Substitutions in a minibinder against a putative DNA polymerase

Target, a putative DNA polymerase: MSFLTKKQKVLLLVDVSNIMYKAMHIHKHLTKDDKFTGGIYGFMAQVNTAIRENEATHVVFCCDRKPYFREEGLSVDYKAGREKSPETEDRLAQTEDAVNELTAFFTKWEFEGLEADDLIAYAVHRYYHRFDKIIVQTSDTDPYQLFREGDTKLAFWKNQKDGLFTYDDFKEATGFTAGMEWLAQDAITGGHNGMGKGIVGYGPKRATDLILKRTVSIPQLLSIYPDAGYNFTVMQLPHHKISKYSGDIRLELTCMSRKDLTKFCLSYGIKMPPAWVESFTKVK

Starting binder: MSLKEFSEEFEKFFKLYKKVRKSSSSSSEESRILGAIILFLFFLFTYFYYFIFRFFVAKEDEEDD

Computed backbone of the complex, before any changes:
């Protein structure tokens, strides 16, 4: 085996809310002393698995704020319809508090007007050349627009069962060769979140066919369908007003000590899995 | 040009686009042709947004490093 003199650098970008909601559903009955612990336990278990399976060396926790910059381009709240029961809201609040405490030990990005997808996109664009791999931990497909042609660095991690979703997987699943084609498809359909009005009669399949069979460039195609062009602009990641915070978005290069991890787990009634030492105390 | 300056120019074009989009019911043929040209130029600019953004943010990382 040829041994490289330089250690591989792998950046994990965690979509905090996405992973948190997933953890809450998987472990919704796990409690200790009448406290809901399933959320924080499930969050840590999923992040630990992502770190270890991908040999992550660096991590950034990307947190949502109300996306009012993007909402200024829309007539309505594009995330409307995310109603929760009182019980779910209480469990969410408890889990959010625990996750906020955990992520404070690491690089954590959270900025008014921006959602996690904006922060993920910023990191991918800014740090693309600094890392050998960049892995986005999310089940959201909106960031697929970030794939470059022939991308050897960017991949997505949904869960252990599915493993990595690479550029080759993206090509096989969509037929596209560039993330910009994925963005164009979303722009034509209007997206799943009600972000914009799609072109009448265009679902995902028809939009894909339009893009793949085009005889004109994407800018020419967008000029023919002005509503799709508008959607494309609004759906681009990151939102251009992220430049307001560019001096504040930095890697902190910090992590938990073993003592921190042990104390955190005890405070939440978690019997610490030994494997978590090898993840949460080793990434920075 | 800095990333902030680029984003400000993008915002100016985005505002123009919104204005043209809202007035798309123009009755004159000359106004429709001018609108189409403005929309095409804006979409061309928007399409290359990623490449320009990538350049400026990567340059900032090198300078801050």
């Amino acid at each position: 085996m040829s041994f490289l003199t330089k250690k591989q650098k792998v950046l994990l970008l965690v979509d905090v809310s996405n992973i948190m909601y997933k953890a809450m559903h998987i472990h919704k009955h796990l409690t200790k002393d009448d406290k809901f612990t399933g959320g924080i336990y499930g969050f840590m278990a999923q992040v630990n698995t992502a770190i270890r399976e991908n040999e992550a060396t660096h991590v950034v926790f990307c947190c949502d704020r109300k996306p009012y910059f993007r909402e200024e381009g829309l007539s309505v709240d594009y995330k409307a319809g995310r109603e929760k029961s009182p019980e779910t809201e209480d469990r969410l609040a408890q889990t959010e508090d625990a996750v906020n405490e955990l992520t404070a030990f690491f690089t954590k990005w959270e900025f008014e007007g921006l959602e996690a997808d904006d922060l993920i996109a910023y990191a991918v664009h800014r740090y693309y050349h600094r890392f050998d791999k960049i892995i986005v931990q999310t089940s959201d497909t909106d960031p697929y627009q970030l794939f470059r042609e022939g991308d050897t660095k960017l991949a997505f991690w949904k869960n252990q069962k599915d493993g990595l979703f690479t550029y080759d997987d993206f090509k096989e699943a969509t037929g596209f060769t560039a993330g910009m084609e994925w963005l164009a498809q979303d722009a034509i359909t209007g997206g799943h979140n009600g972000m914009g009005k799609g072109i009448v009669g265009y679902g995902p399949k028809r939009a894909t066919d339009l893009i793949l069979k085009r005889t004109v460039s994407i800018p020419q195609l967008l000029s023919i369908y002005p509503d799709a062009g508008y959607n494309f602009t609004v759906m681009q990641l990151p939102h251009h007003k992220i430049s307001k915070y560019s001096g504040d978005i930095r890697l902190e290069l910090t992590c938990m000590s073993r003592k921190d991890l042990t104390k955190f787990c005890l405070s939440y009634g978690i019997k610490m899995p030994p494997a978590w030492v090898e993840s949460f105390t080793k990434v920075k | 040009m800095s990333l902030k300056e680029f984003s400000e120019e993008f915002e100016k074009f985005f505002k123009l686009y919104k204005k043209v989009r809202k007035s798309s019911s123009s009755s004159s043929e000359e106004s429709r042709i001018l609108g189409a040209i403005i929309l095409f130029l804006f979409f061309l600019f928007t399409y290359f947004y990623y490449f320009i953004f990538r350049f400026f943010v990567a340059k900032e990382d090198e300078e801050d490093d």

All structures and binding outcomes described here were computed, and none was measured experimentally.

Round 1. The binder received K18W and V57F. K18 had rested against target Y230, and V57 against target Y122, H125 and R126. The double substitution was predicted to be strongly affinity-reducing. The variant could not be placed reliably on the target, so its contacts were unknown. One or both aromatic rings may have been too bulky for the space.

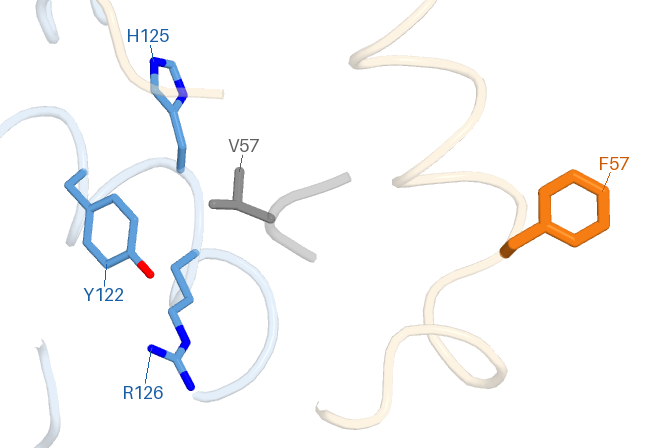
V57F is shown near target Y122, H125 and R126 with the variant laid onto the earlier pose, the old side chain gray, the new one orange and target residues blue. These views use one predicted model apiece and draw its polar contacts as dashes; a bond that most other predictions lack is treated as absent in the text.

Round 2. R21T and F43Y were tried on the starting design. R21 had formed a salt bridge with target D227 and lain against Y230, while F43 had touched target P219, L222, S223 and G229. The predicted result was a loss of binding. T21 made no lasting contact, and Y43 gave up P219 while hydrogen-bonding to the P226 backbone. Threonine was probably too short to reach D227 and Y230, although the added hydroxyl at 43 may have shared the blame.

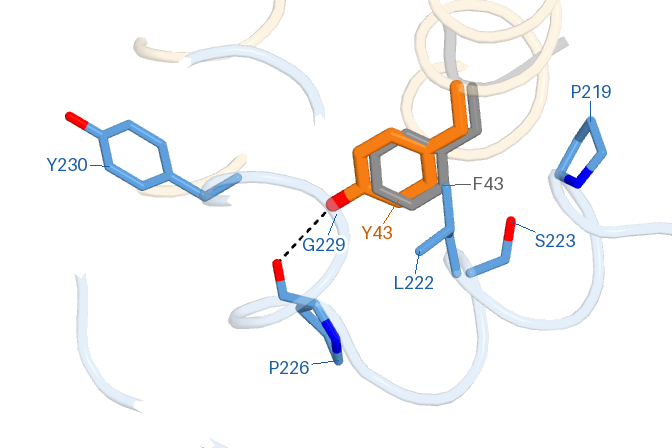
F43Y is shown with target P219, L222, S223, P226 and G229.

Round 3. Next came S7K and D65F. Binder S7 had hydrogen-bonded to target S243 and the H240 backbone, and D65 had paired with target R130. With these substitutions, predicted affinity fell sharply. No dependable model of the complex emerged. Crowding by the long lysine and removal of the terminal salt bridge were both plausible causes.

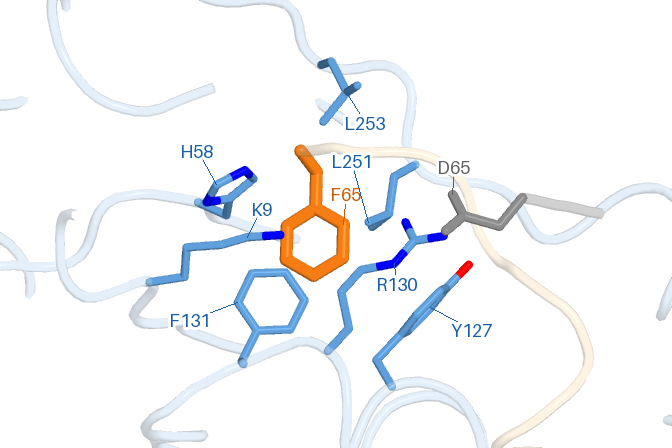
D65F is shown near target Y127, R130 and F131, with the variant laid onto the earlier pose.

Round 4. V57H was paired with A58Y. Binder V57 had sat against target Y122, H125 and R126, and A58 had only grazed R126. The computed verdict was that binding worsened. H57 kept Y122 and R126 but lost H125, and Y58 found no stable partner. Together with round 1, this suggested that compact valine suited position 57 better than a ring, though neither round tested that alone.

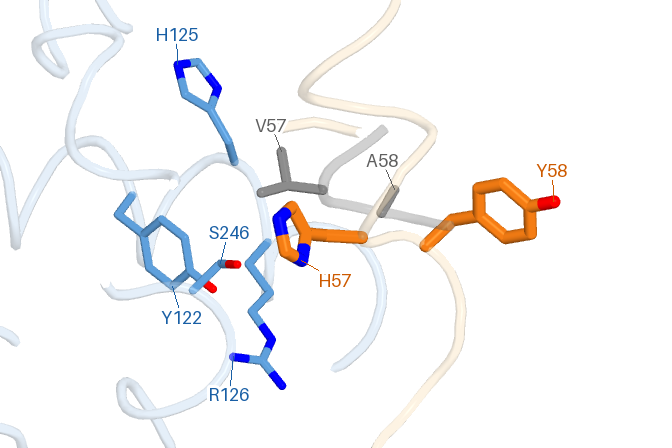
V57H and A58Y are shown with target Y122, H125 and R126.

Round 5. The binder received F53Q and A58E. F53 had nestled among target Y122, H125, P238 and I242, whereas A58 had scarcely reached R126. Modelled binding got worse, and the starting sequence remained the working design. Q53 retained only P238, and E58 formed a salt bridge with target R148. The new charge pair apparently could not repay the loss of a broad nonpolar contact.

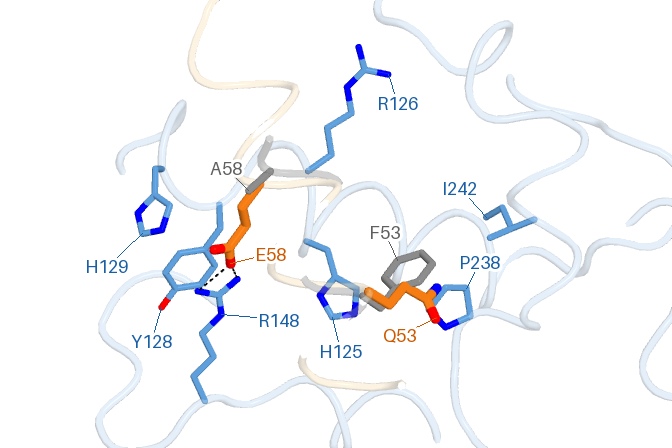
F53Q and A58E are shown with target H125, R148, P238 and I242.

Round 6. E11D was combined with A58T. Binder E11 had leaned on and hydrogen-bonded to target H240, and A58 had lain at the fringe near R126. The pair was predicted to enhance affinity, and both substitutions entered the working design. D11 kept the H240 contacts and added a salt bridge to target K241, while binder F14 gained target G73 and H240. T58 only brushed the surface. The shorter acid may have placed its carboxylate better, but its contribution was not isolated.

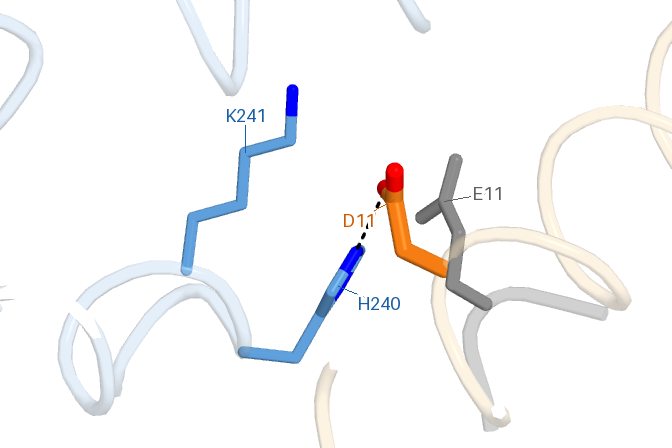
E11D is shown with target H240 and K241.

Round 7. L3E and F40Y followed. Binder L3 had rested on target S243, and F40 on target S223. The prediction was a loss relative to the working design. E3 hydrogen-bonded to S243 and Y40 extended to target Q220, while binder S7 lost its bond to S243 and F14 left H240. Making these nonpolar side chains more polar may have cost more in displaced water than the new contacts returned.

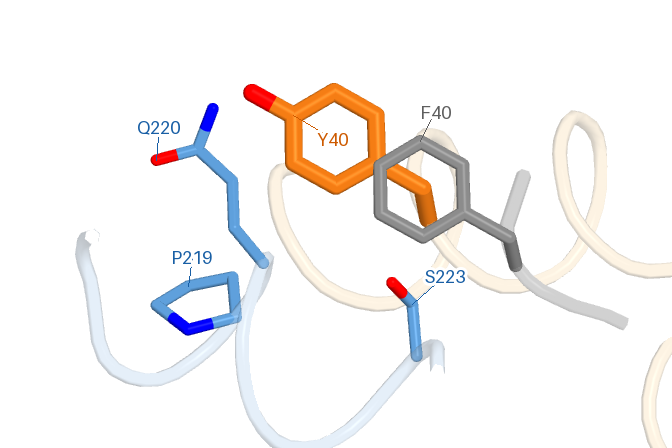
F40Y is shown with target P219, Q220 and S223.

Round 8. The substitutions were T46A and R54Y. Binder T46 had touched and hydrogen-bonded to target T233, and R54 had lain close to the like-charged target R148. Predicted affinity rose, and both were carried forward. A46 still touched T233. Y54 settled against target H125, Q236 and L237, hydrogen-bonding to Q236 and the L237 backbone, while binder F53 shifted from Y122 and H125 toward H240. Relief of charge repulsion was a likely benefit, though T46A may also have helped.

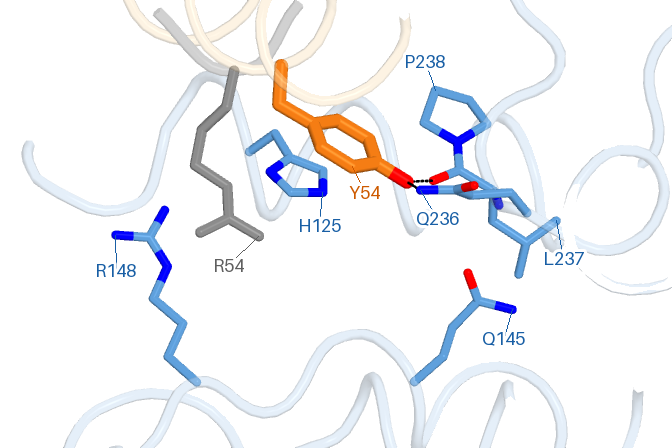
R54Y is shown with target H125, R148, Q236 and L237.

Round 9. S7G was tried with R21Y. Binder S7 had touched target H240 and hydrogen-bonded to S243, and R21 had paired with target D227 while resting on Y230. The computed verdict was improved binding, and both joined the working design. G7 made only glancing contact. Y21 lay against D227 and Y230 and hydrogen-bonded to D227, and binder D11 lost its salt bridge to K241. Unlike the earlier threonine, tyrosine reached both of arginine's partners, suggesting that reach mattered more than charge. Glycine may also have eased the fit beside H240.

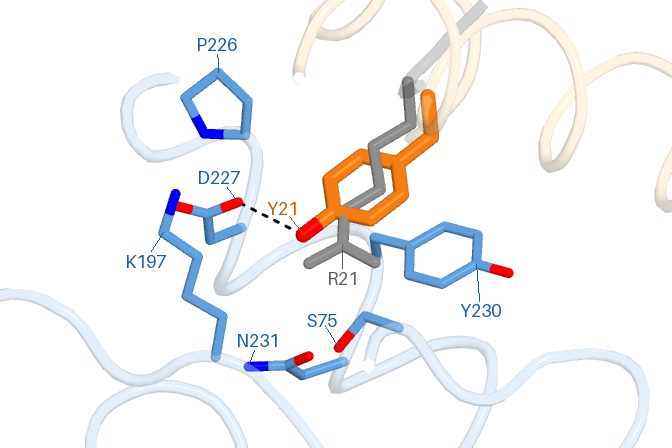
R21Y is shown with target P226, D227 and Y230.

Round 10. The binder received K4R and Y50Q. K4 had touched target S246, and Y50 had lain on target Q236 while hydrogen-bonding to the Q236 and P238 backbones. Binding was predicted to get worse. R4 only skimmed target S243 and K244. Q50 hydrogen-bonded to target H125, Q145 and the L237 backbone, but binder Y54 lost its bond to Q236 and L39 left P226. These rearrangements may have outweighed the new bonds, without implicating either substitution alone.

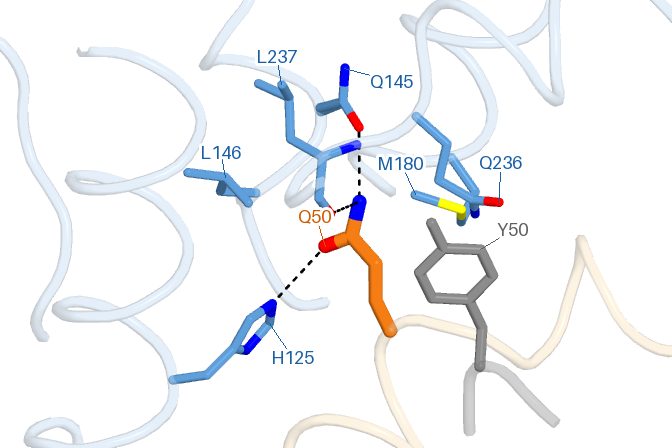
Y50Q is shown near target H125, Q145, Q236 and L237, with the old binder laid onto the new pose.

Round 11. K4R was tried again, with L16V. Binder K4 had rested on target S246, and L16 had had no regular target partner. The pair was affinity-neutral in the prediction and was not kept. R4 hydrogen-bonded to the target backbone at K244 and S246, and V16 stayed out of the interface. Bonds at this edge probably offered little advantage over bonds to water.

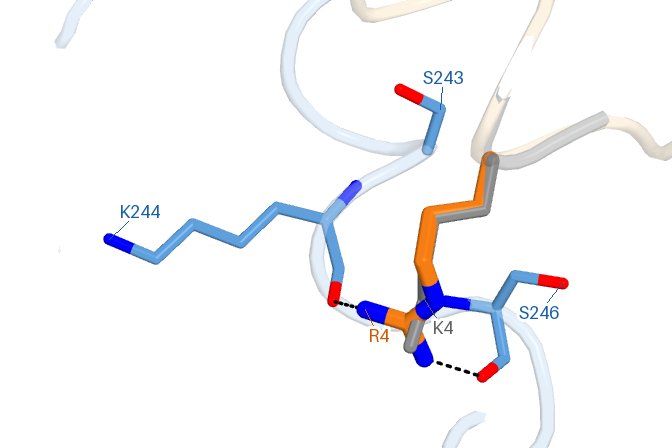
K4R is shown with target S243, K244 and S246.

Round 12. E8K was paired with Y17F. Binder E8 had hardly reached target S243, whereas Y17 had lain against target Y230 and T233 and hydrogen-bonded to the Y230 backbone. The computed result was near parity with the working design, which was retained. K8 made no persistent contact, and F17 kept the packing without the hydrogen bond. The ring therefore seemed to matter more than its hydroxyl.

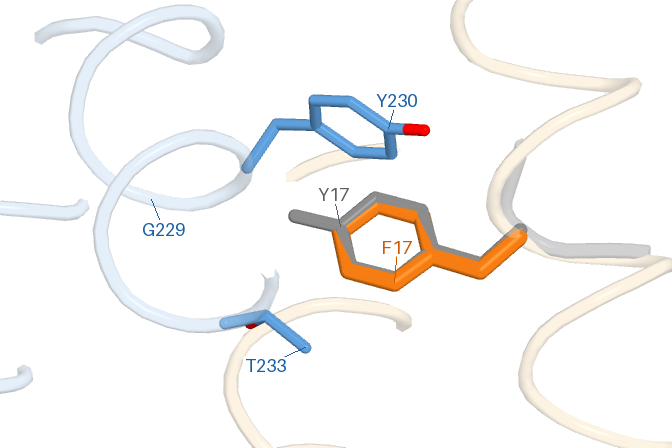
Y17F is shown with target G229, Y230 and T233.

Round 13. F43L was combined with Y50Q. Binder F43 had touched target P219, L222, S223, G229 and F232, and Y50 had engaged the target loop at Q236 and P238. Predicted affinity stayed about where it was, and neither was adopted. L43 kept L222, S223 and G229, and Q50 again bonded to H125, Q145 and the L237 backbone. Leucine apparently covered enough of the patch. Y50Q was thus not always accompanied by a loss, and the contacts did not explain the difference from round 10.

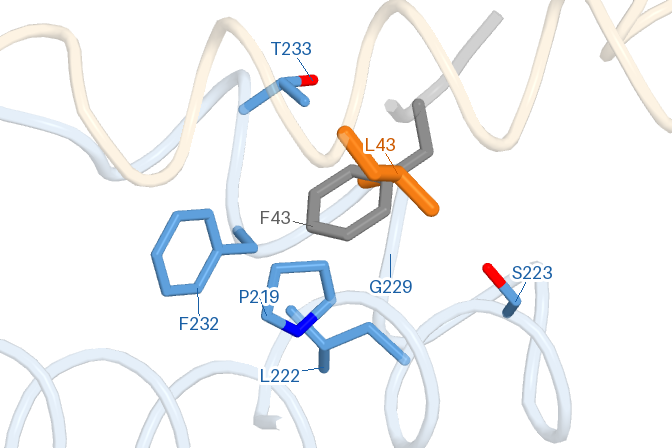
F43L is shown with target P219, L222, S223, G229 and F232.

Round 14. K4R was paired with L44N. Binder K4 had touched target S246, and L44 had lain against target P219 and S223. The modelled verdict was roughly steady binding, and the working design was unchanged. R4 bonded to the K244 and S246 backbones, and N44 hydrogen-bonded to S223. That polar contact may have offset the lost packing at the rim of the patch.

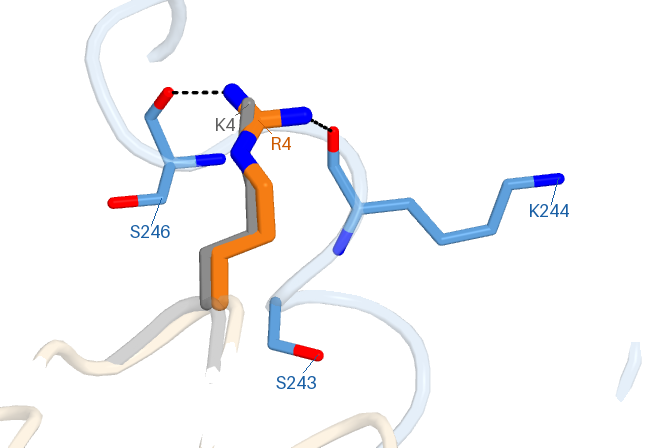
K4R is shown with target S243, K244 and S246.

Round 15. The binder received F40T and Y54Q. F40 had rested on target S223, and Y54 had touched target H125 and Q236 while bonding to Q236 and the L237 backbone. Predicted binding remained much the same, and neither was kept. T40 hydrogen-bonded to the S223 backbone. Q54 touched and bonded to H125 but left the loop. This suggested that removing the positive charge in round 8 had mattered more than supplying a ring.

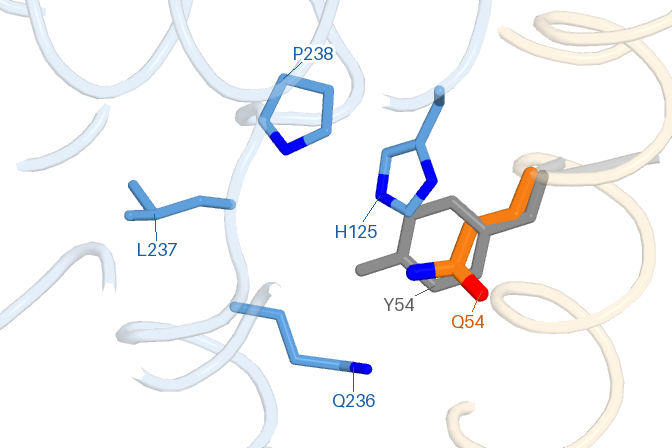
Y54Q is shown with target H125, Q236 and L237.

The best design was that of round 9, carrying S7G, E11D, R21Y, T46A, R54Y and A58T. It was predicted to bind far better than the start, with a confidently modelled interface.

Final binder: MSLKEFGEEFDKFFKLYKKVYKSSSSSSEESRILGAIILFLFFLFAYFYYFIFYFFVTKEDEEDD

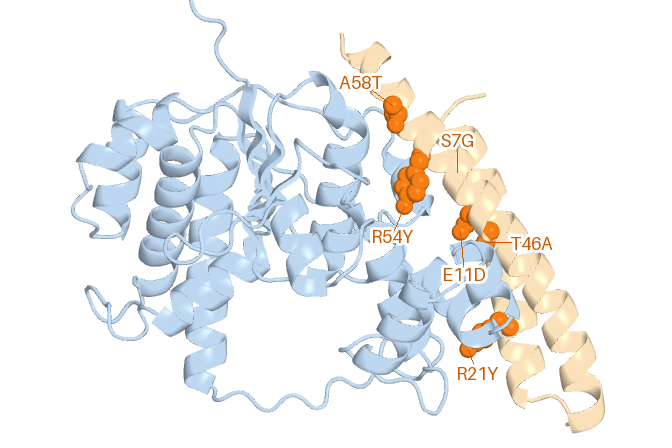
The whole final complex is shown with the target pale blue, the binder pale orange and the side chains that differ from the start as orange spheres.

The predictions favored a binder that covered the target from P219 to I242 mainly with nonpolar and aromatic side chains, although every preference was inferred from paired substitutions. On the binder's first helix, F10 and F14 met target H240, and F14, Y17 and Y21 gathered around Y230. Favored choices there were a tiny residue at 7, a short acid at 11 beside H240 and K241, a ring at 17, and a side chain at 21 long enough to reach D227.

On the second helix, the predictions favored phenylalanine or leucine at 43 against target L222 and G229, a small residue at 46 against T233, and phenylalanine at 53 against P238 and I242. Position 54 suited an uncharged residue able to hydrogen-bond, and 57 suited compact valine, while binder E60, D61 and D64 complemented target R126 and R130. The predictions argued against positive charge near target R148, rings at 57, bulk at 7, and short or polar replacements at 21 and 53 respectively. Extra hydrogen bonds at the rim brought no predicted gain.